A minibinder against an NLRP1a-like fish protein

The target was the NACHT, LRR and PYD domains-containing protein 1a-like from Percomorphaceae, possibly a single domain of it. Its site was a surface of strands and loops, mixing nonpolar and polar side chains.

Target sequence: MIDSEETSYRFSVQGPGTYQCAVTRLVFNMTQQGQLSYRIIQWDESLLQSAGKTPAGPLYSIQCSEDAVSQLHLPHCETQPELITGGLSVVHFTDDGMSILEPLLITNTHVVVDVHHFSAFWLGVGSI

Starting binder, 72 residues: NNETVKDRFEFEGFDVEIVQDEDGEYFIVVRKDGKTYRDPVRMKLGEGLTRKLVRLMFAPLARMLIEEIKQQ

Modelled complex:
């Protein structure tokens, strides 16, 4: 049995704002006070390959206060994102399965995605 | 040194190393033109993570560090 020590990142914020984790560089936008916690977990690469994708950044397991988090900015490792229109996507997992979320914006370092109304989910950046 | 290089790759002419210290925590070192930049941030990772996943976690961070260095 492999005994894994889990690293978890927890934030409790007192109001609206833009916040960044100093360790993981995840950025999140809050519309009100609330909590965000997350862990970095392993991708199921077989599942991604069946969807024609490969990982382009960490996969995050996220829990947050309902309606408190509006956007997440996910680090990615694509060196020329402006040349790959439609090449980066956000893979979203819930109890209902996998879906693809449209990025609001792709920068040199982050992919921005709308997550308001989400409270327990997995997210990661994938590439074709 | 009691540090172990776990992975090594190149971004935009910088040599990047993912290093584990003697406490088991990971950090990034980048090198270019005889200069070495050691990121002070330490990350504790769980066991059982693949080398590929570790690189996915640190590649974006290395890129951001390199961009900061370029602006100096």
């Amino acid at each position: 049995m492999i005994d894994s020590e889990e690293t978890s990142y927890r934030f409790s914020v007192q109001g609206p704002g833009t916040y960044q984790c100093a360790v993981t560089r995840l950025v999140f936008n809050m519309t009100q006070q609330g909590q965000l916690s997350y862990r970095i977990i392993q991708w199921d690469e077989s599942l991604l390959q069946s969807a024609g994708k490969t990982p382009a950044g960490p996969l995050y397991s996220i829990q947050c206060s309902e309606d408190a988090v509006s956007q997440l900015h996910l680090p990615h490792c694509e060196t020329q994102p402006e040349l790959i229109t439609g090449g980066l996507s956000v893979v979203h997992f819930t109890d209902d399965g996998m879906s693809i979320l449209e990025p609001l914006l792709i920068t040199n370092t982050h992919v921005v995605v709308d997550v308001h109304h989400f409270s327990a989910f997995w997210l990661g950046v994938g590439s074709i | 040194n009691n540090e172990t290089v776990k992975d090594r790759f190149e971004f935009e002419g910088f040599d990047v190393e993912i290093v584990q210290d003697e406490d088991g925590e990971y950090f990034i070192v980048v090198r270019k033109d005889g200069k070495t930049y050691r990121d002070p941030v330490r990350m504790k990772l769980g066991e059982g993570l693949t080398r590929k996943l570790v690189r996915l976690m640190f590649a974006p961070l290395a890129r951001m560090l390199i961009e900061e260095i370029k602006q100096q």

The binder laid its helix across target Ile40, Pro58, Pro75 and Arg25, while the preceding loop reached target Thr7, Val23 and Gln42. All structures and binding effects were computed, not measured. Each variant was compared with the parent sequence, the best design up to that point.

The variant with lysine 52 to glutamate and arginine 63 to tyrosine was seemingly a far weaker binder in the model. In the helix, Lys52 had formed a salt bridge with target Glu45, and Arg63 had hydrogen-bonded to the backbone of target Glu78 and Asn108. The variant could not be placed reliably. Charge repulsion or the loss of arginine's hydrogen bonds could have been responsible.

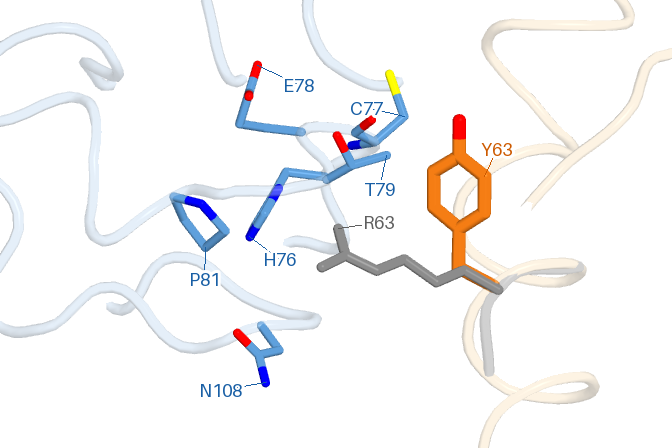
Arginine 63 to tyrosine, overlaid on the parent pose near target His76, Glu78 and Asn108, with the old side chain gray, the new one orange and target residues blue. Here and below, any dashes link polar atoms that lie close in one sampled model; only those that persist from model to model count as bonds in the text.

Built from the same parent, the variant with glutamate 47 to lysine and methionine 64 to aspartate was predicted to be much the weaker binder. Loop residue Glu47 had only grazed target Glu5, whereas Met64 had nestled against target Arg25, Pro75, Thr109 and His110. No dependable pose emerged. I suspect the cost of burying a short, charged side chain at 64, although that substitution was not isolated.

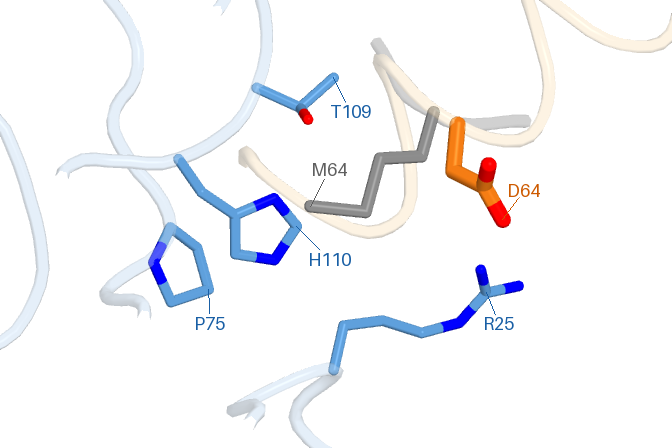
Methionine 64 to aspartate, overlaid on the parent pose among target Arg25, Pro75, Thr109 and His110.

Predicted binding after valine 30 to alanine and methionine 57 to valine was far stronger. Strand position 30 made no lasting target contact either way. In the helix, Val57 met target Ile40 and Pro58 as methionine had, and the backbone of binder Lys44 gained a hydrogen bond to target Tyr9. A compact side chain may have seated the helix better, but neither substitution could be credited alone. Both were carried forward.

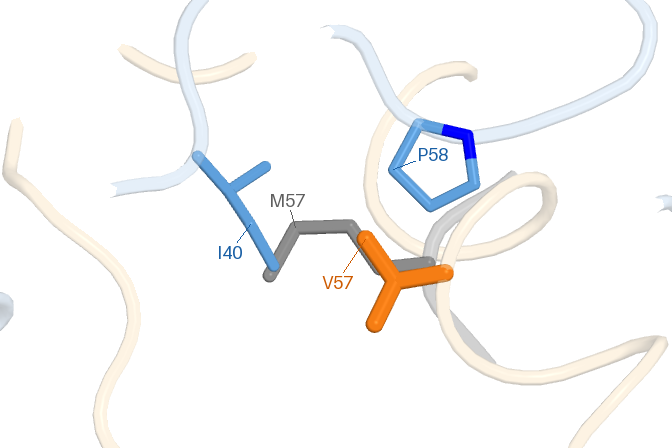
Methionine 57 to valine beside target Ile40 and Pro58.

Introduced together, valine 57 to isoleucine and leucine 61 to glutamine were a large setback for predicted binding. Ile57 kept valine's partners. Gln61 lay against target Arg25, as leucine had, and added hydrogen bonds to the backbone of target Val23 and Thr24. Those bonds may not have repaid the cost of stripping water from an amide, or isoleucine may have been too bulky.

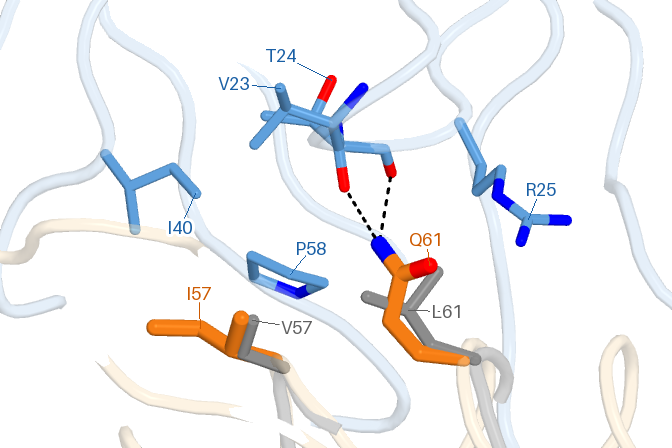
Leucine 61 to glutamine and valine 57 to isoleucine, with target Val23, Thr24, Arg25, Ile40 and Pro58.

The leucine 61 to arginine variant greatly underperformed the parent sequence in predicted binding. Leucine had rested against target Arg25, and its replacement left the complex without a trustworthy pose. Putting a positive charge beside another was probably unfavorable, and like the glutamine it made a nonpolar contact polar.

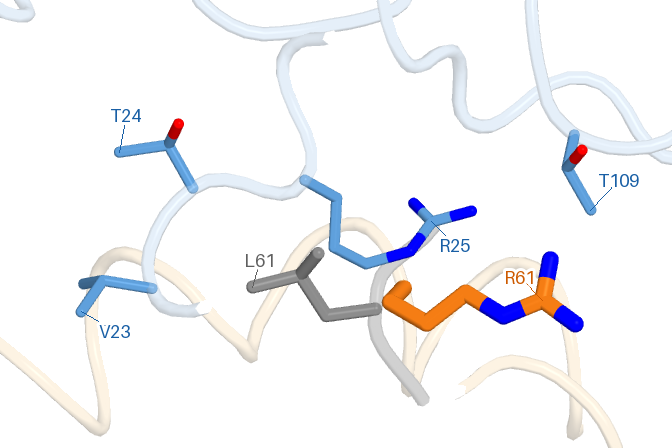
Leucine 61 to arginine near target Val23, Thr24, Arg25 and Thr109.

Next to the parent, the leucine 56 to phenylalanine variant was expected to bind worse. From the helix, Leu56 had fitted against target Pro55, Ala56, Gly57 and Cys77. Phe56 instead touched target Thr54 and made a backbone hydrogen bond with target Gly57. The binder shifted, gaining a salt bridge from its Asp39 to target Arg25 but pulling its Met43 off target Val23 and Thr24. The ring was apparently too large for leucine's place.

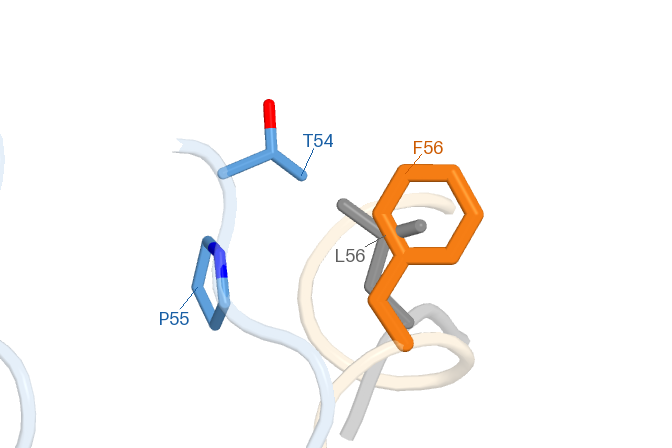
Leucine 56 to phenylalanine near target Thr54 and Pro55, with the parent binder overlaid on the new pose.

Modelled with the target, the variant with lysine 44 to valine and threonine 50 to valine appeared a much weaker binder, and its placement was uncertain. In the loop, Lys44 had bonded through its backbone to target Tyr9, and Thr50 had touched and hydrogen-bonded to target Gln42. Valine has threonine's shape without its hydroxyl, and at 44 its branching may have altered the loop.

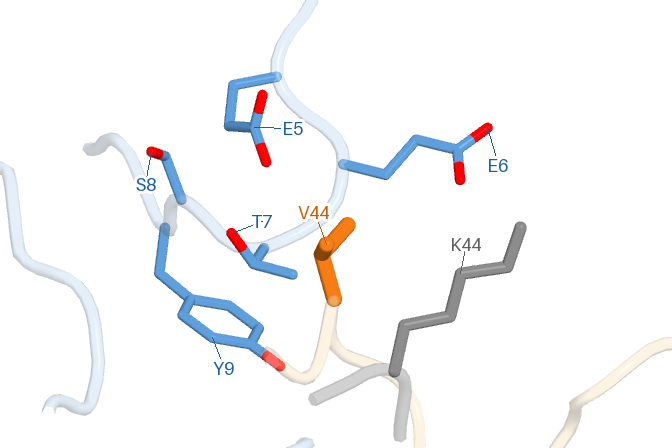
Lysine 44 to valine, overlaid on the parent pose beside target residues Glu5 through Tyr9.

Combining leucine 56 to phenylalanine with glutamate 68 to aspartate gave a far weaker predicted binder than the parent. Phe56 again moved to target Thr54, and the pose shifted. Asp68, in the helix, preserved the salt bridge to target Arg25. The loss exceeded that with phenylalanine alone, suggesting that the shorter acid added a cost, at least in this background.

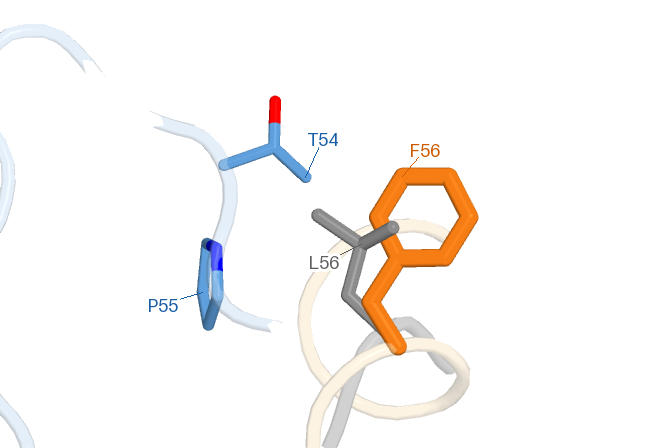
Leucine 56 to phenylalanine by target Thr54 and Pro55, with the parent binder superposed on the new pose.

Computed binding after methionine 43 to glutamate and lysine 44 to leucine was much weaker, with no reliable arrangement of the complex. Met43 had covered target Val23 and Thr24, a patch unlikely to welcome a carboxylate. Lys44 had bonded to target Tyr9 through its backbone, so any effect of leucine was harder to explain.

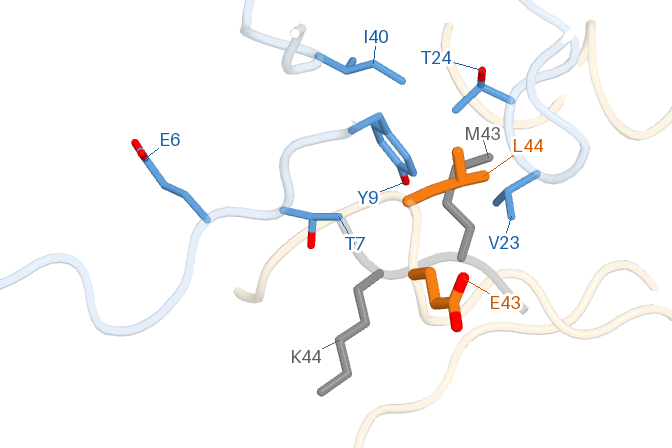
Lysine 44 to leucine and methionine 43 to glutamate, near target Thr7, Tyr9, Val23 and Thr24.

Phenylalanine 11 to threonine with leucine 56 to tyrosine was a major setback in the predictions. On the binder's first strand, Thr11 gave up phenylalanine's contact with target Thr79. Tyr56 reached target Thr54 and Pro55 but left the side of target Cys77, and the binder shifted. This echoed Phe56, again suggesting that an aromatic ring fitted poorly.

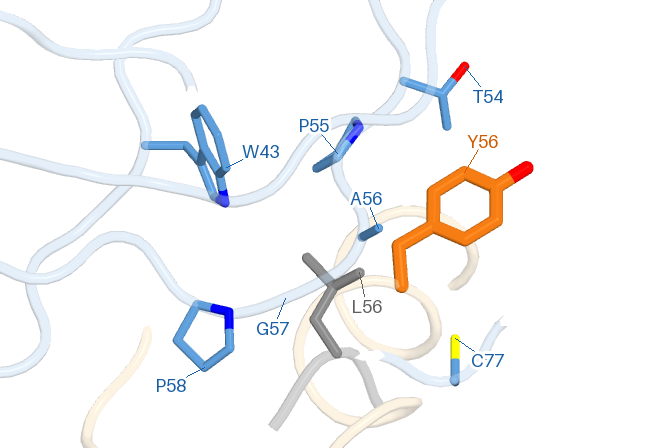
Leucine 56 to tyrosine among target Thr54, Pro55, Ala56, Gly57 and Cys77.

The variant with threonine 50 to tyrosine and methionine 64 to tryptophan fell far short of the parent's predicted binding and could not be positioned with confidence. Thr50 had bonded to target Gln42, and Met64 had fitted against target Arg25, Thr109 and His110. Either large ring might have crowded its surroundings.

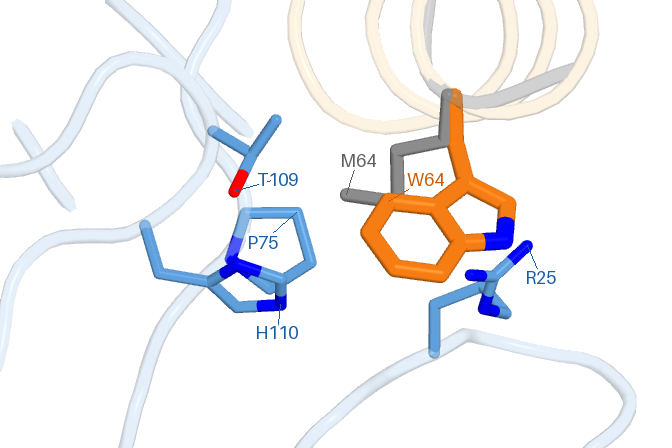
Methionine 64 to tryptophan, overlaid on the parent pose with target Arg25, Pro75, Thr109 and His110.

Next to the parent, the leucine 53 to glutamine variant was predicted to bind better. Both side chains lay against target Gln42 from the helix, and the backbone bond from binder Thr50 to that residue disappeared. The contacts did not explain the gain, though an amide may better suit this polar neighbor. This variant became the parent sequence.

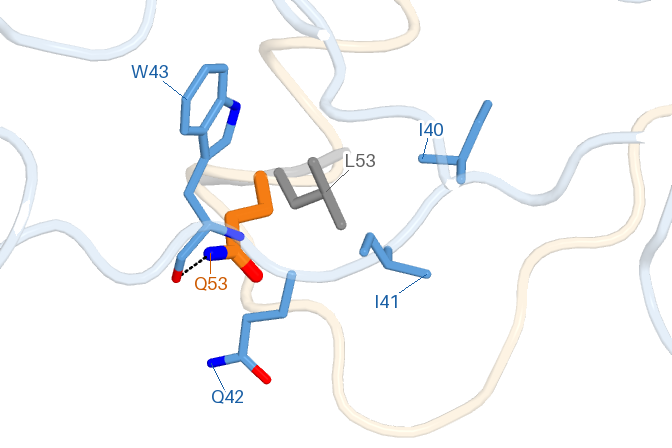
Leucine 53 to glutamine beside target Ile40, Ile41, Gln42 and Trp43.

In the model, the variant with leucine 61 to histidine and methionine 64 to leucine seemed a weaker binder. His61 left target Arg25 for Thr24 and Pro58, hydrogen-bonding to the Thr24 backbone, while Leu64 lost methionine's contact with target His110. The pose shifted. A more polar residue at 61 and a shorter reach at 64 were both plausible causes.

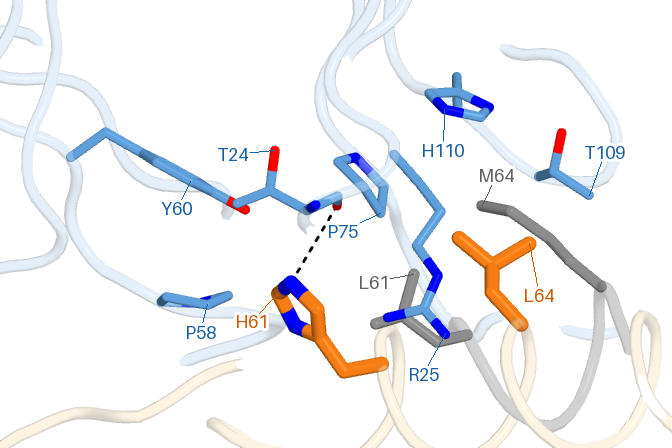
Methionine 64 to leucine and leucine 61 to histidine, with target Thr24, Arg25, Pro58, Pro75 and His110.

The variant with leucine 45 to tryptophan and glutamate 68 to leucine was predicted to be by far the weaker binder of it and its parent. In the loop, Trp45 settled on target Ile40, which leucine had only brushed. Leu68, however, could not form the salt bridge to target Arg25, and binder Val57 lost target Pro58. The missing charge pair was a likely contributor, though the bulky tryptophan may have shared the blame.

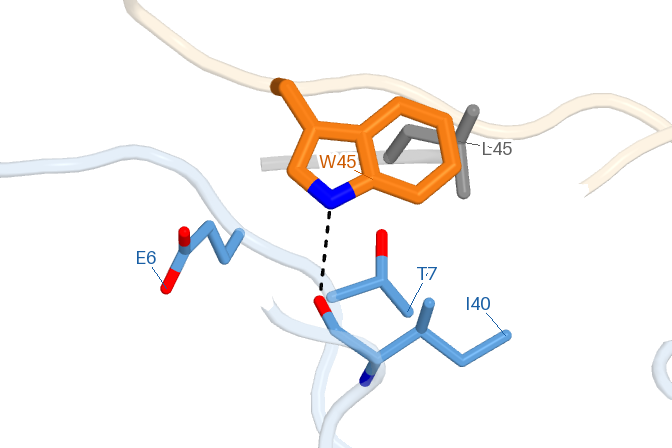
Leucine 45 to tryptophan near target Glu6, Thr7 and Ile40.

Predicted binding after proline 60 to methionine was far weaker. Within the helix, Pro60 had sat against target Pro75, His76 and Cys77. Met60 kept target Pro75 and reached Pro58 but lost the others, while binder Leu61 left target Arg25 and binder Arg63 lost a bond to the target Cys77 backbone. Proline's compact ring probably allowed a closer approach.

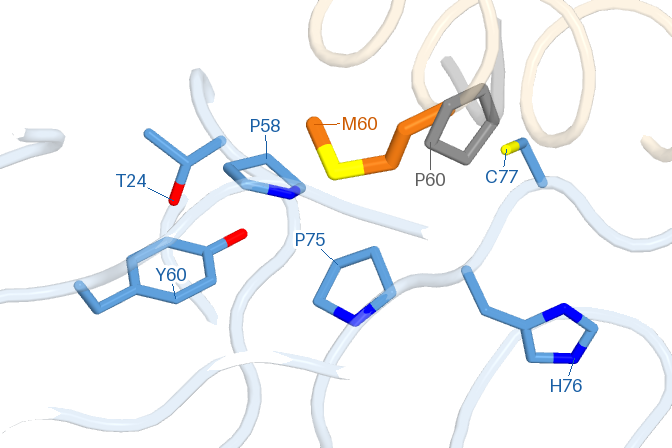
Proline 60 to methionine among target Pro58, Pro75, His76 and Cys77.

Together, leucine 49 to phenylalanine and lysine 52 to alanine improved predicted binding. In the loop, Phe49 spread across target Ile40, Ile41 and Gln42, where leucine had met only Gln42. Binder Gln53 and the Gly48 backbone gained hydrogen bonds to target Gln42. Ala52 surrendered the salt bridge to target Glu45, and the bond from binder Lys44 to target Tyr9 also went, so neither appeared essential. The broader aromatic contact may have driven the gain, but the substitutions were not separated. Both were kept.

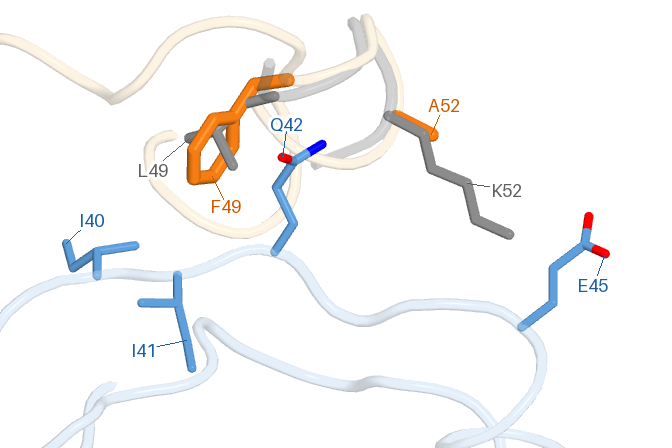
Leucine 49 to phenylalanine and lysine 52 to alanine, with target Ile40, Ile41, Gln42 and Glu45.

That variant was the best overall, with a confidently modelled interface and far better predicted binding than the start. It carried Ala30, Phe49, Ala52, Gln53 and Val57.

Final binder: NNETVKDRFEFEGFDVEIVQDEDGEYFIVARKDGKTYRDPVRMKLGEGFTRAQVRLVFAPLARMLIEEIKQQ

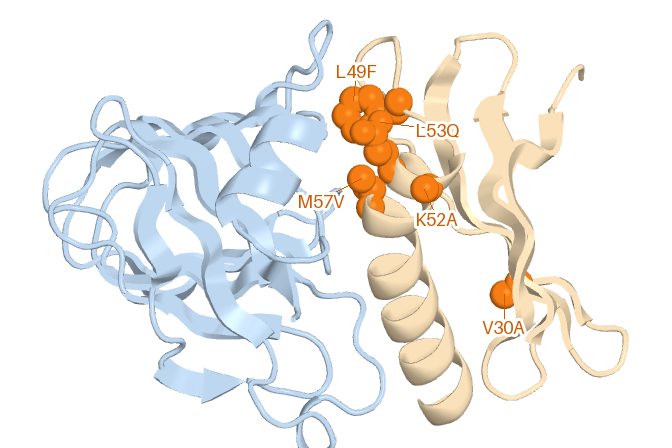
The final complex, with the target pale blue, the binder pale orange and side chains that differ from the start as orange spheres.

The predictions favored a closely fitted, largely nonpolar helix face on the binder: Leu56 at target Pro55 and Ala56, compact Val57 at target Ile40, Pro60 at target Pro75 through Cys77, Leu61 at target Arg25, and flexible Met64 reaching target His110. Around it, the best design held Met43 on target Val23, aromatic Phe49 and polar Gln53 at target Gln42, Arg63 bonding to the target backbone, and Glu68 paired with target Arg25. The predictions argued against rings at binder position 56, a long side chain at 60, and polar or positive residues at 61. Less certainly, because those substitutions came in pairs, they disfavored acids at 43 and 64, a bulky ring at 64, and replacing Lys44, Thr50 or Glu68.